# Mutating a minibinder against a TLDc domain-containing protein

The target is a TLDc domain-containing protein from Gammaproteobacteria.

Target sequence: MINGPENYFPEEASYLSFPNVCSKNMCFHLVAMEYVSESNKGMKRLAVFSSDGKYIGVYSGFNELPLKSDGSSLVFPASEYGYLIDFSGGQPPSTVYIDGENFDFEKRP

Starting binder, the first reference: PSENVIFLLNALKELMSIEDPEEREEVKGFIAFLMISKGWKVGDFDASELPEMSDEEIEELIARLEELLAELQ

The two are predicted to dock like this:
């Protein structure tokens, strides 16, 4: 199950989880969130954890959240170019190009 | 299974290393939601309580998880 509205938590945000994305014995746990509060309305973030629990970092500022996982990538809603975040290199890419914009991975120091 | 304990233990240790209070609260939410959505069980820990836990309560949980992991290995 990729997502559903039934798991709002905390009250001012809604969350989605995705199937793990795996490549070359590296797997990542993926959880997205959208703030619904007045201060942060519409802000969308995608957090990446290693399989053993380390918080690796976050992408933020997307216009839309990913729709699904295909096993090695997170796929964004239908578009002319089929935008995705490609984990096939075994790590979150430092920058992704989605629908005309670049979004940087904010990696934990 | 020890894998769930390892995940939560490491995630909480990383959480406690975050200095920014807003980031820490956000990451608490991420951890809790991951555990709930994946159905991961770790002892009697109720993941929905994590966002309400104080730093002291989280440190106590870390200590208990270290004990639990030692028993499983």
């Amino acid at each position: 199950m990729i997502n559903g509205p039934e798991n709002y938590f905390p009250e001012e945000a809604s969350y989605l989880s995705f199937p793990n994305v795996c490549s070359k014995n590296m797997c990542f746990h993926l959880v997205a969130m959208e703030y619904v509060s007045e201060s942060n309305k519409g802000m969308k973030r995608l957090a990446v954890f290693s399989s053993d629990g380390k918080y690796i970092g976050v992408y933020s500022g997307f216009n839309e959240l990913p729709l699904k996982s295909d096993g090695s990538s997170l796929v964004f809603p239908a578009s002319e170019y089929g935008y995705l975040i490609d984990f096939s290199g075994g790590q979150p890419p430092s920058t992704v190009y989605i629908d005309g914009e670049n979004f940087d991975f904010e990696k934990r120091p | 299974p020890s894998e769930n304990v390892i995940f939560l233990l490491n995630a909480l240790k990383e959480l406690m290393s975050i200095e920014d209070p807003e980031e820490r609260e956000e990451v608490k939410g991420f951890i809790a939601f991951l555990m709930i959505s994946k159905g991961w069980k770790v002892g009697d820990f109720d993941a929905s309580e994590l966002p309400e836990m104080s730093d002291e309560e989280i440190e106590e949980l870390i200590a208990r998880l270290e004990e639990l992991l030692a028993e499983l290995q």

Every structure and binding outcome here is a computational prediction, not a measurement.

## A11S/F33Q

Q: Binder A11, in helix 1, makes a backbone hydrogen bond with target G53. Binder F33, in helix 2, lies across target Y15, L16, S17 and V31. Would the binder bind better or worse after A11S/F33Q?

A: Neither; predicted binding is similar, so the reference stays. S11 keeps the backbone bond, and Q33 reaches the same target residues except S17. Position 33 seems not to need a ring.

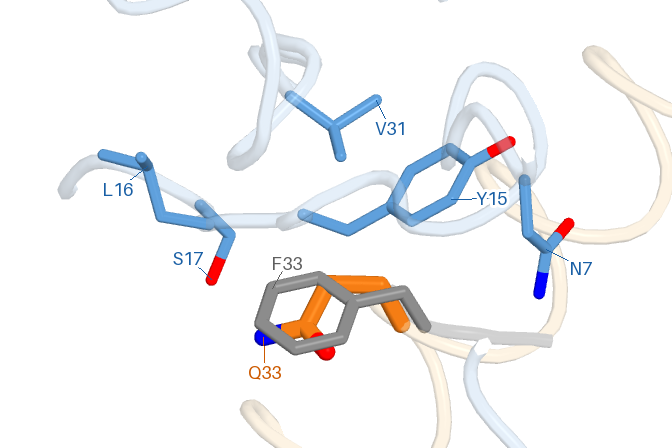
F33Q near target Y15, L16, S17 and V31, with the old side chain gray, the new one orange and target residues blue. In every panel, a dashed line is a polar contact in that particular model; the text goes by what most predictions agree on, which may be fewer bonds.

## L34F

Q: Binder L34, in helix 2, rests against target H29, V31 and F49. Is predicted binding lower or higher after L34F?

A: Lower. F34 misses target F49, and nearby binder K38 and W40 lose their contacts with target F18 and H29. The ring is probably too bulky here.

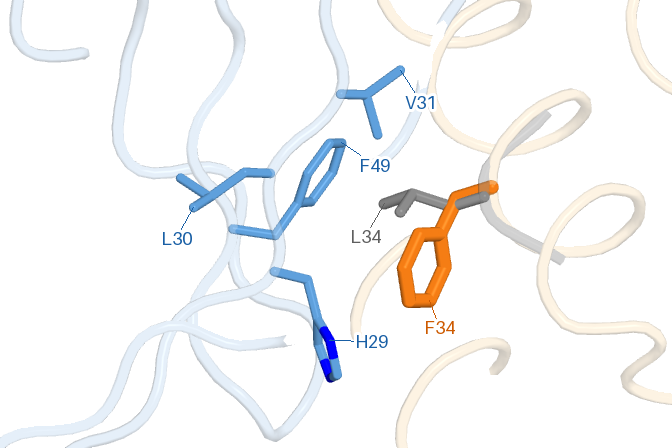
L34F beside target H29, L30, V31 and F49.

## F30M

Q: Binder F30, in helix 2, nestles among target Y15, V31, M33, A47 and F49. Should the F30M variant bind less or more avidly than the reference?

A: Less avidly, by prediction. Methionine fails to reach target M33. A slender, flexible chain likely fills this broad hydrophobic patch less well than a flat ring.

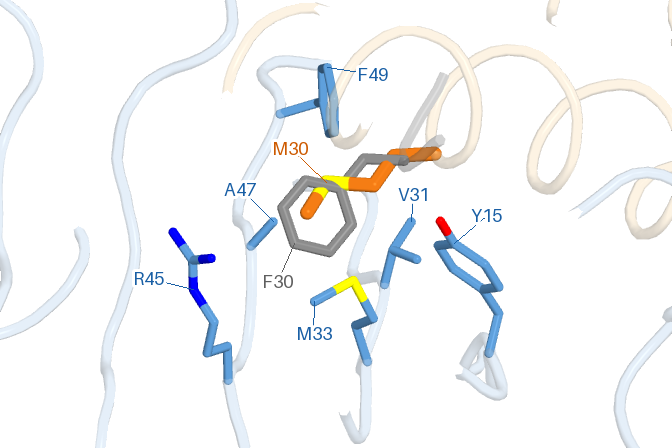
F30M among target Y15, V31, M33, A47 and F49.

## F7S/K38I

Q: Binder F7, in helix 1, touches target H29, F49 and G53, while K38, in helix 2, hydrogen-bonds to the backbone of target F18. F7S/K38I: keep or toss?

A: Toss; modelled binding worsens. S7 only grazes the target's S51–G53 loop, and I38 trades the hydrogen bond for contact with target H29. Losing either the ring or the bond could be responsible.

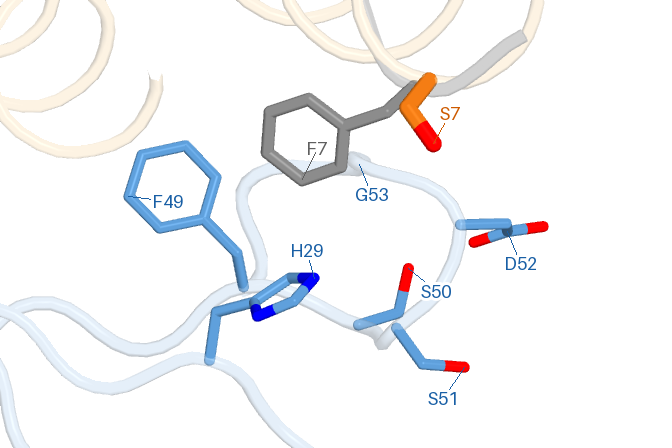
F7S near target H29, F49 and the S50–G53 stretch.

## F33P

Q: Binder F33 covers target Y15, L16, S17 and V31. Where does the F33P variant land relative to the reference?

A: Below it in predicted binding. P33 touches only target Y15, and binder A11 loses its backbone bond to target G53. Since glutamine was tolerated, the likely trouble is that proline, with no backbone NH, disturbs helix 2.

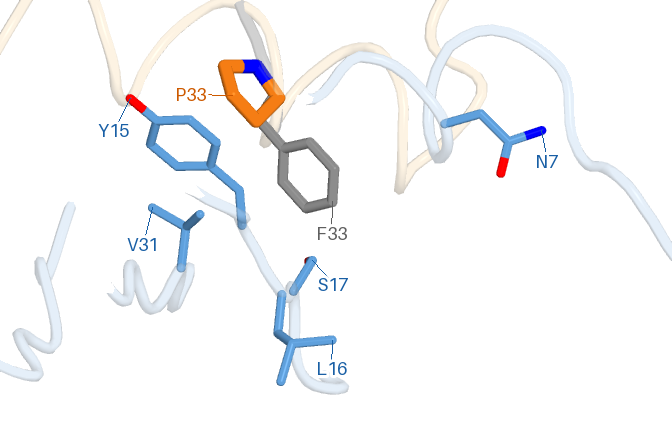
F33P beside target Y15, L16, S17 and V31.

## S17I/I31F

Q: Binder S17, in helix 1, hydrogen-bonds to target R108, and I31, in helix 2, leans on target F49. Does S17I/I31F compromise binding?

A: Yes, in the prediction. I17 cannot make the side-chain hydrogen bond. F31 still meets target F49, but binder F7 no longer does, and A11's bond to target G53 goes. Crowding by the new ring may contribute, though neither mutation is tested alone.

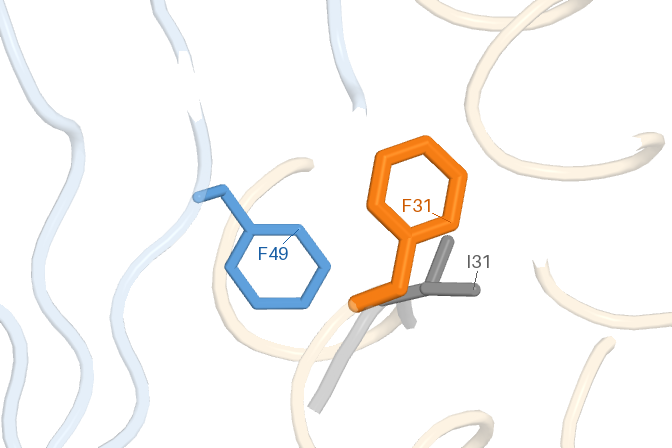
I31F next to target F49.

## W40E/A47V

Q: Binder W40, in a loop, touches target H29, whereas binder A47, in helix 3, makes no lasting contact. Would binding be better or worse after W40E/A47V?

A: Neither, it is expected to be similar, and the reference stands. Neither new side chain engages the target, which suggests that the tryptophan's contact is dispensable.

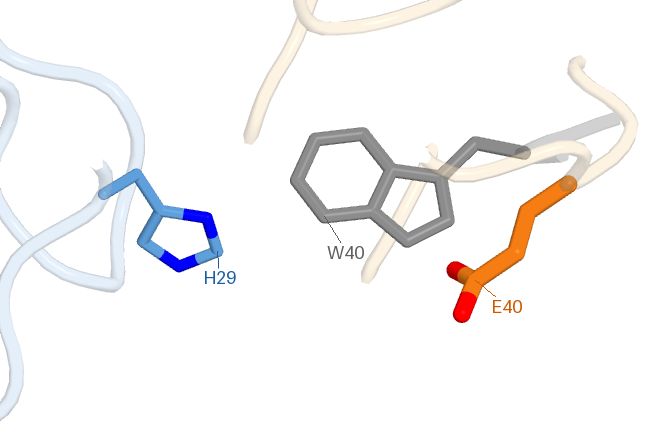
W40E near target H29.

## L8I/W40F

Q: Binder L8, in helix 1, does not engage the target, and W40 sits against target H29. Is predicted binding lower or higher after L8I/W40F?

A: Neither; essentially the same, so both are set aside. I8 stays off the interface, and the smaller ring of F40 still reaches target H29. Position 40 again looks permissive.

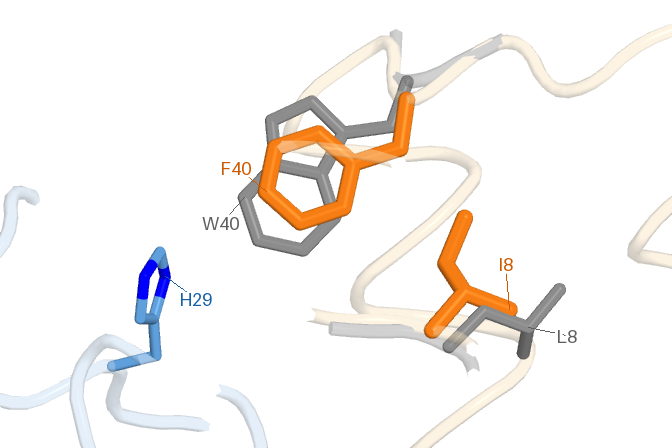
W40F and L8I, with target H29.

## I18E/W40L

Q: Binder I18, in the loop after helix 1, touches target Y55, and W40 touches target H29. Should I18E/W40L bind less or more avidly than the reference?

A: Less avidly, as modelled. E18 leaves target Y55 for a salt bridge with R108, and L40 lets go of the target. The tolerance of position 40 points toward I18E, but the contacts explain little: the Y55 contact also vanishes in the two preceding variants, at no apparent cost.

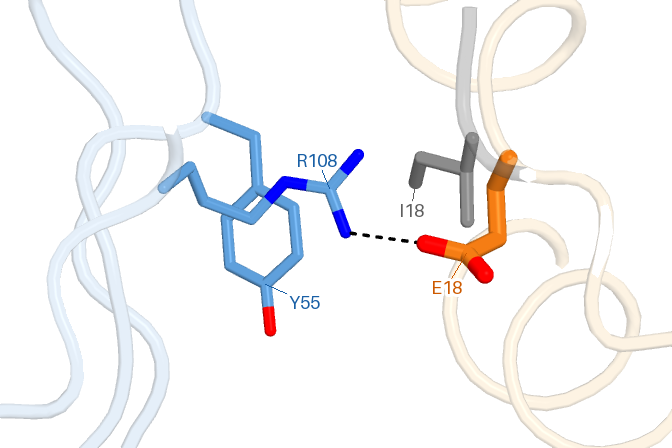
I18E with target Y55 and R108.

## A32G/I36L

Q: Binder A32 and I36 lie in helix 2, neither in sustained contact with the target. A32G/I36L: keep or toss?

A: Either; predicted binding is unaffected, and the reference stays. L36 picks up target Y8, but this peripheral contact seems to add little, unless the helix-loosening glycine offsets it.

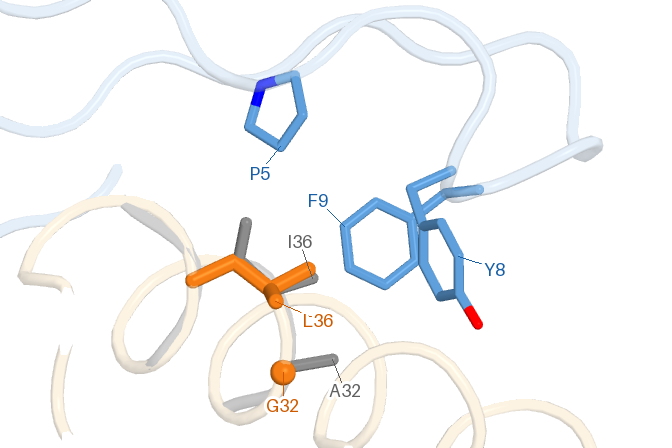
I36L and A32G near target P5, Y8 and F9.

## G29T/L34M

Q: In helix 2, binder G29 just brushes target Y15, and L34 meets target H29, V31 and F49. Where does G29T/L34M land relative to the reference?

A: Below it, by prediction. T29 hydrogen-bonds to target Y15 and M34 adds target L30, yet binder A11 loses its bond to target G53. The larger or longer side chains may shift how the binder sits, so added contacts need not help.

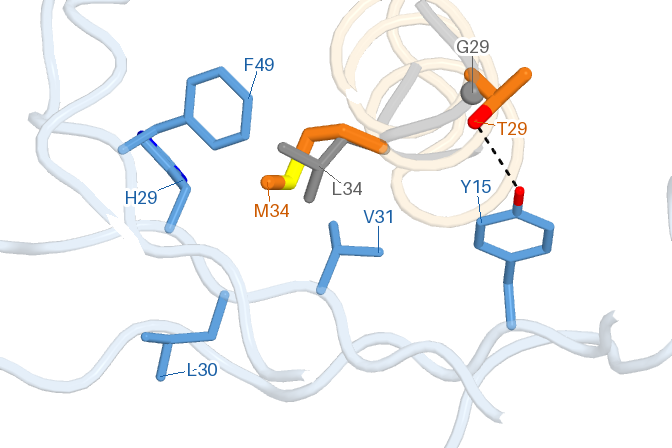
L34M and G29T with target Y15, H29, L30, V31 and F49.

## A47P

Q: Binder A47, in helix 3, is clear of the interface. Does A47P compromise binding?

A: No, modelled binding is intact, and the reference is unchanged. P47 is also clear of the target, which is probably why proline costs less here than at position 33.

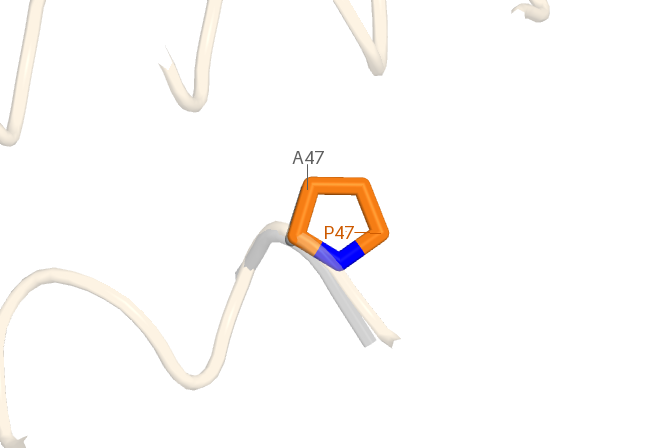
A47P, with no target residue close enough to be drawn.

## E14S

Q: Binder E14, in helix 1, lies against target K54. Would the binder bind better or worse after E14S?

A: Better, the prediction says, and this variant becomes the reference. S14 settles against target Y55 and hydrogen-bonds to its backbone, while binder E23 gains a hydrogen bond to the same tyrosine. A short hydroxyl side chain seems to suit this close approach better than a long acid, even one beside a lysine.

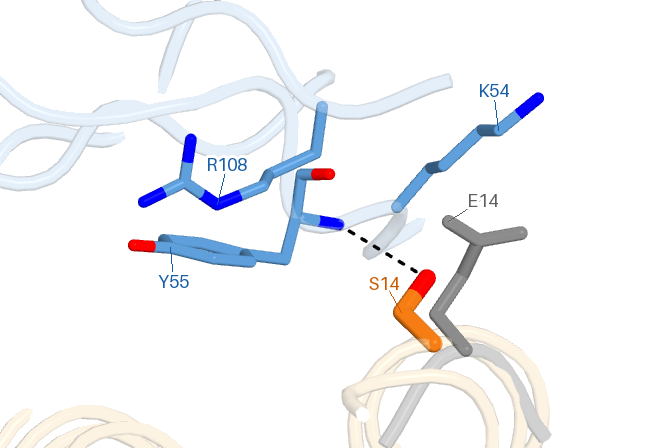
E14S among target K54, Y55 and R108.

## E26D/F30Y

Q: Binder E26, in helix 2, touches target M33, hydrogen-bonds to Y35 and forms a salt bridge with R45. Binder F30 fills the adjacent hydrophobic patch. Is predicted binding lower or higher after E26D/F30Y?

A: Neither; it is about level, so the reference remains E14S. D26 keeps both polar links but packs less against target Y35 and R45. Y30 gains target Y55 and loses Y15. Both mutations may be neutral, or they may cancel.

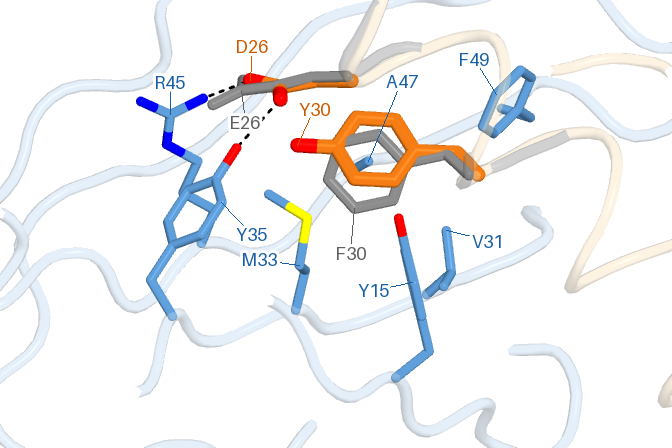
F30Y and E26D with target Y15, V31, M33, Y35, R45, A47 and F49.

## E25Q

Q: Binder E25, in helix 2, has no stable partner on the target. Should E25Q bind less or more avidly than the reference?

A: About equally avidly, as computed, and it is not carried forward. Q25 finds no partner either, so the charge here probably matters little.

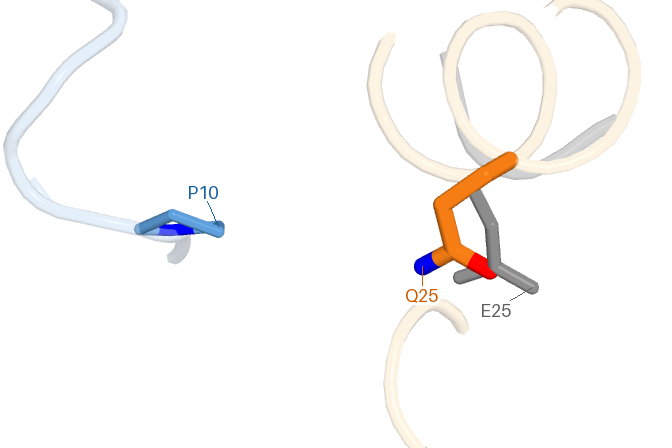
E25Q near target P10.

## F30Y/F33S

Q: Binder F30 occupies the patch around target V31, M33 and F49, and F33 spreads over target I2, Y15, L16, S17 and V31. F30Y/F33S: keep or toss?

A: Keep; predicted binding improves, and the reference becomes E14S/F30Y/F33S. Y30 retains the patch and adds target Y55. S33 hydrogen-bonds to target S17, and binder E26 gains a backbone hydrogen bond to target Y15. A small polar residue may let helix 2 nestle against this strand, but neither mutation can be credited alone.

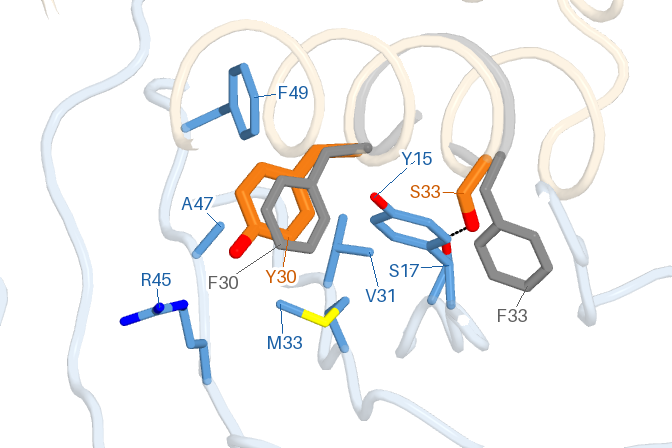
F30Y and F33S with target Y15, S17, V31, M33, A47 and F49.

## G29F/Y30F

Q: Binder G29 skims target Y8 and Y15, and Y30 spans the hydrophobic patch out to target Y55. Where does G29F/Y30F land relative to the reference?

A: Below it in modelled binding. F29 reaches target F9, P10 and Y15, but F30 gives up target Y55, and binder E26 loses its hydrogen bonds to target Y15 and Y35. Bulk at 29 may pry the helix away, though the missing hydroxyl at 30 could also matter.

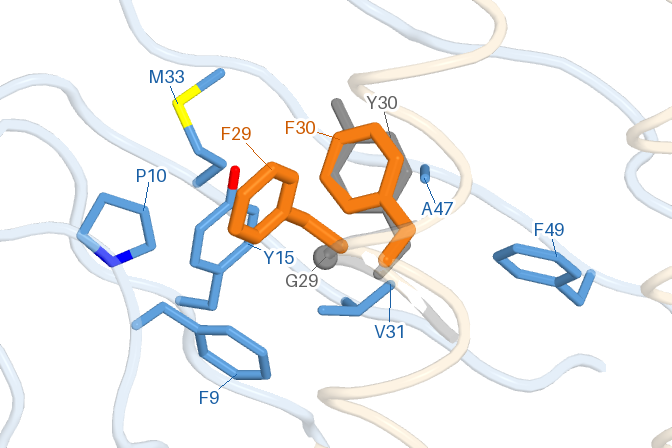
Y30F and G29F with target F9, P10, Y15, V31, M33 and F49.

## Y30R/K38R

Q: Binder Y30 sits in the hydrophobic patch, and K38 hydrogen-bonds to the backbone of target F18. Does Y30R/K38R compromise binding?

A: Yes, predicted binding falls sharply. R30 loses target M33 and Y55, and binder E26 and S33 lose backbone hydrogen bonds to target Y15 and S17. R38 keeps the F18 bond and adds others to target N20 and H29. The likelier cause is therefore R30, which puts a charge on a nonpolar surface.

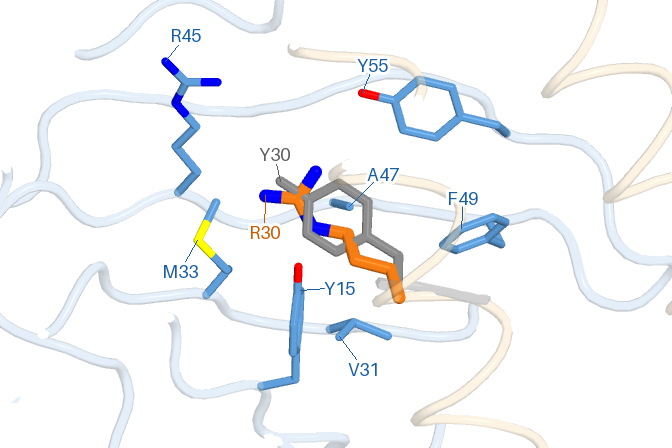
Y30R among target Y15, V31, M33, A47, F49 and Y55.

## L34A

Q: Binder L34 rests on target H29, V31 and F49. Would binding be better or worse after L34A?

A: Neither, it should be similar by prediction, so the reference stays. A34 gives up that packing but makes a backbone hydrogen bond with target S17, while binder S37 loses its bond to that serine. Taken with the phenylalanine and methionine variants, this suggests the site tolerates shrinkage better than extra bulk or length.

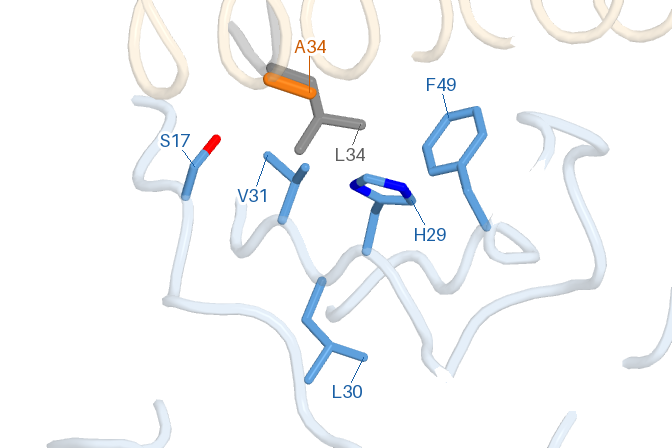
L34A near target S17, H29, V31 and F49.

## The final design

The best design is E14S/F30Y/F33S, with a confidently modelled interface and better predicted binding than the start.

Final sequence: PSENVIFLLNALKSLMSIEDPEEREEVKGYIASLMISKGWKVGDFDASELPEMSDEEIEELIARLEELLAELQ

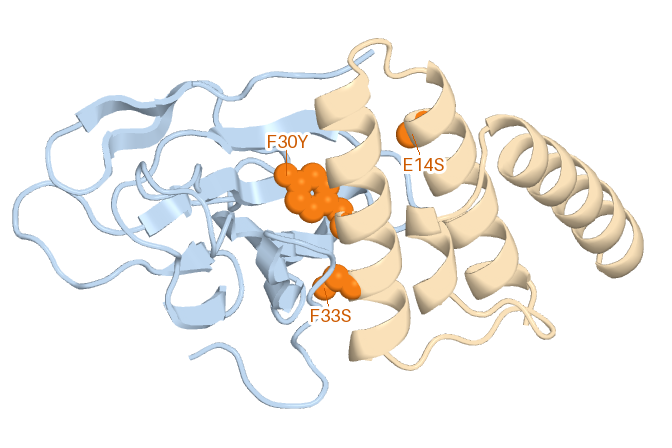
The final complex, with the target pale blue, the binder pale orange and the side chains that differ from the start as orange spheres.

## What this target wants from a binder

The predictions favor an aromatic ring at binder position 30, covering target Y15, V31, M33, A47 and F49. Tyrosine, which also reaches target Y55, does best when paired with serine at 33, facing target S17. Beside the ring, an acid at binder 26 pairs with target R45 and Y35.

In helix 1, they favor serine at 14, bonded to the target's Y55 backbone, and a small residue at 11 that preserves the backbone bond to target G53. Binder F7, S17, I18, I31 and K38 are prudent to keep, though they are only ever changed in pairs. Position 34 takes leucine or alanine, while binder 8, 25, 32, 36, 40 and 47 tolerate the substitutions tried, apart from an unresolved doubt over W40L.

The predictions disfavor methionine at 30, proline at 33 and phenylalanine at 34. On the evidence of paired mutations, they also argue against arginine at 30 and against replacing the glycine at 29 with something bulky.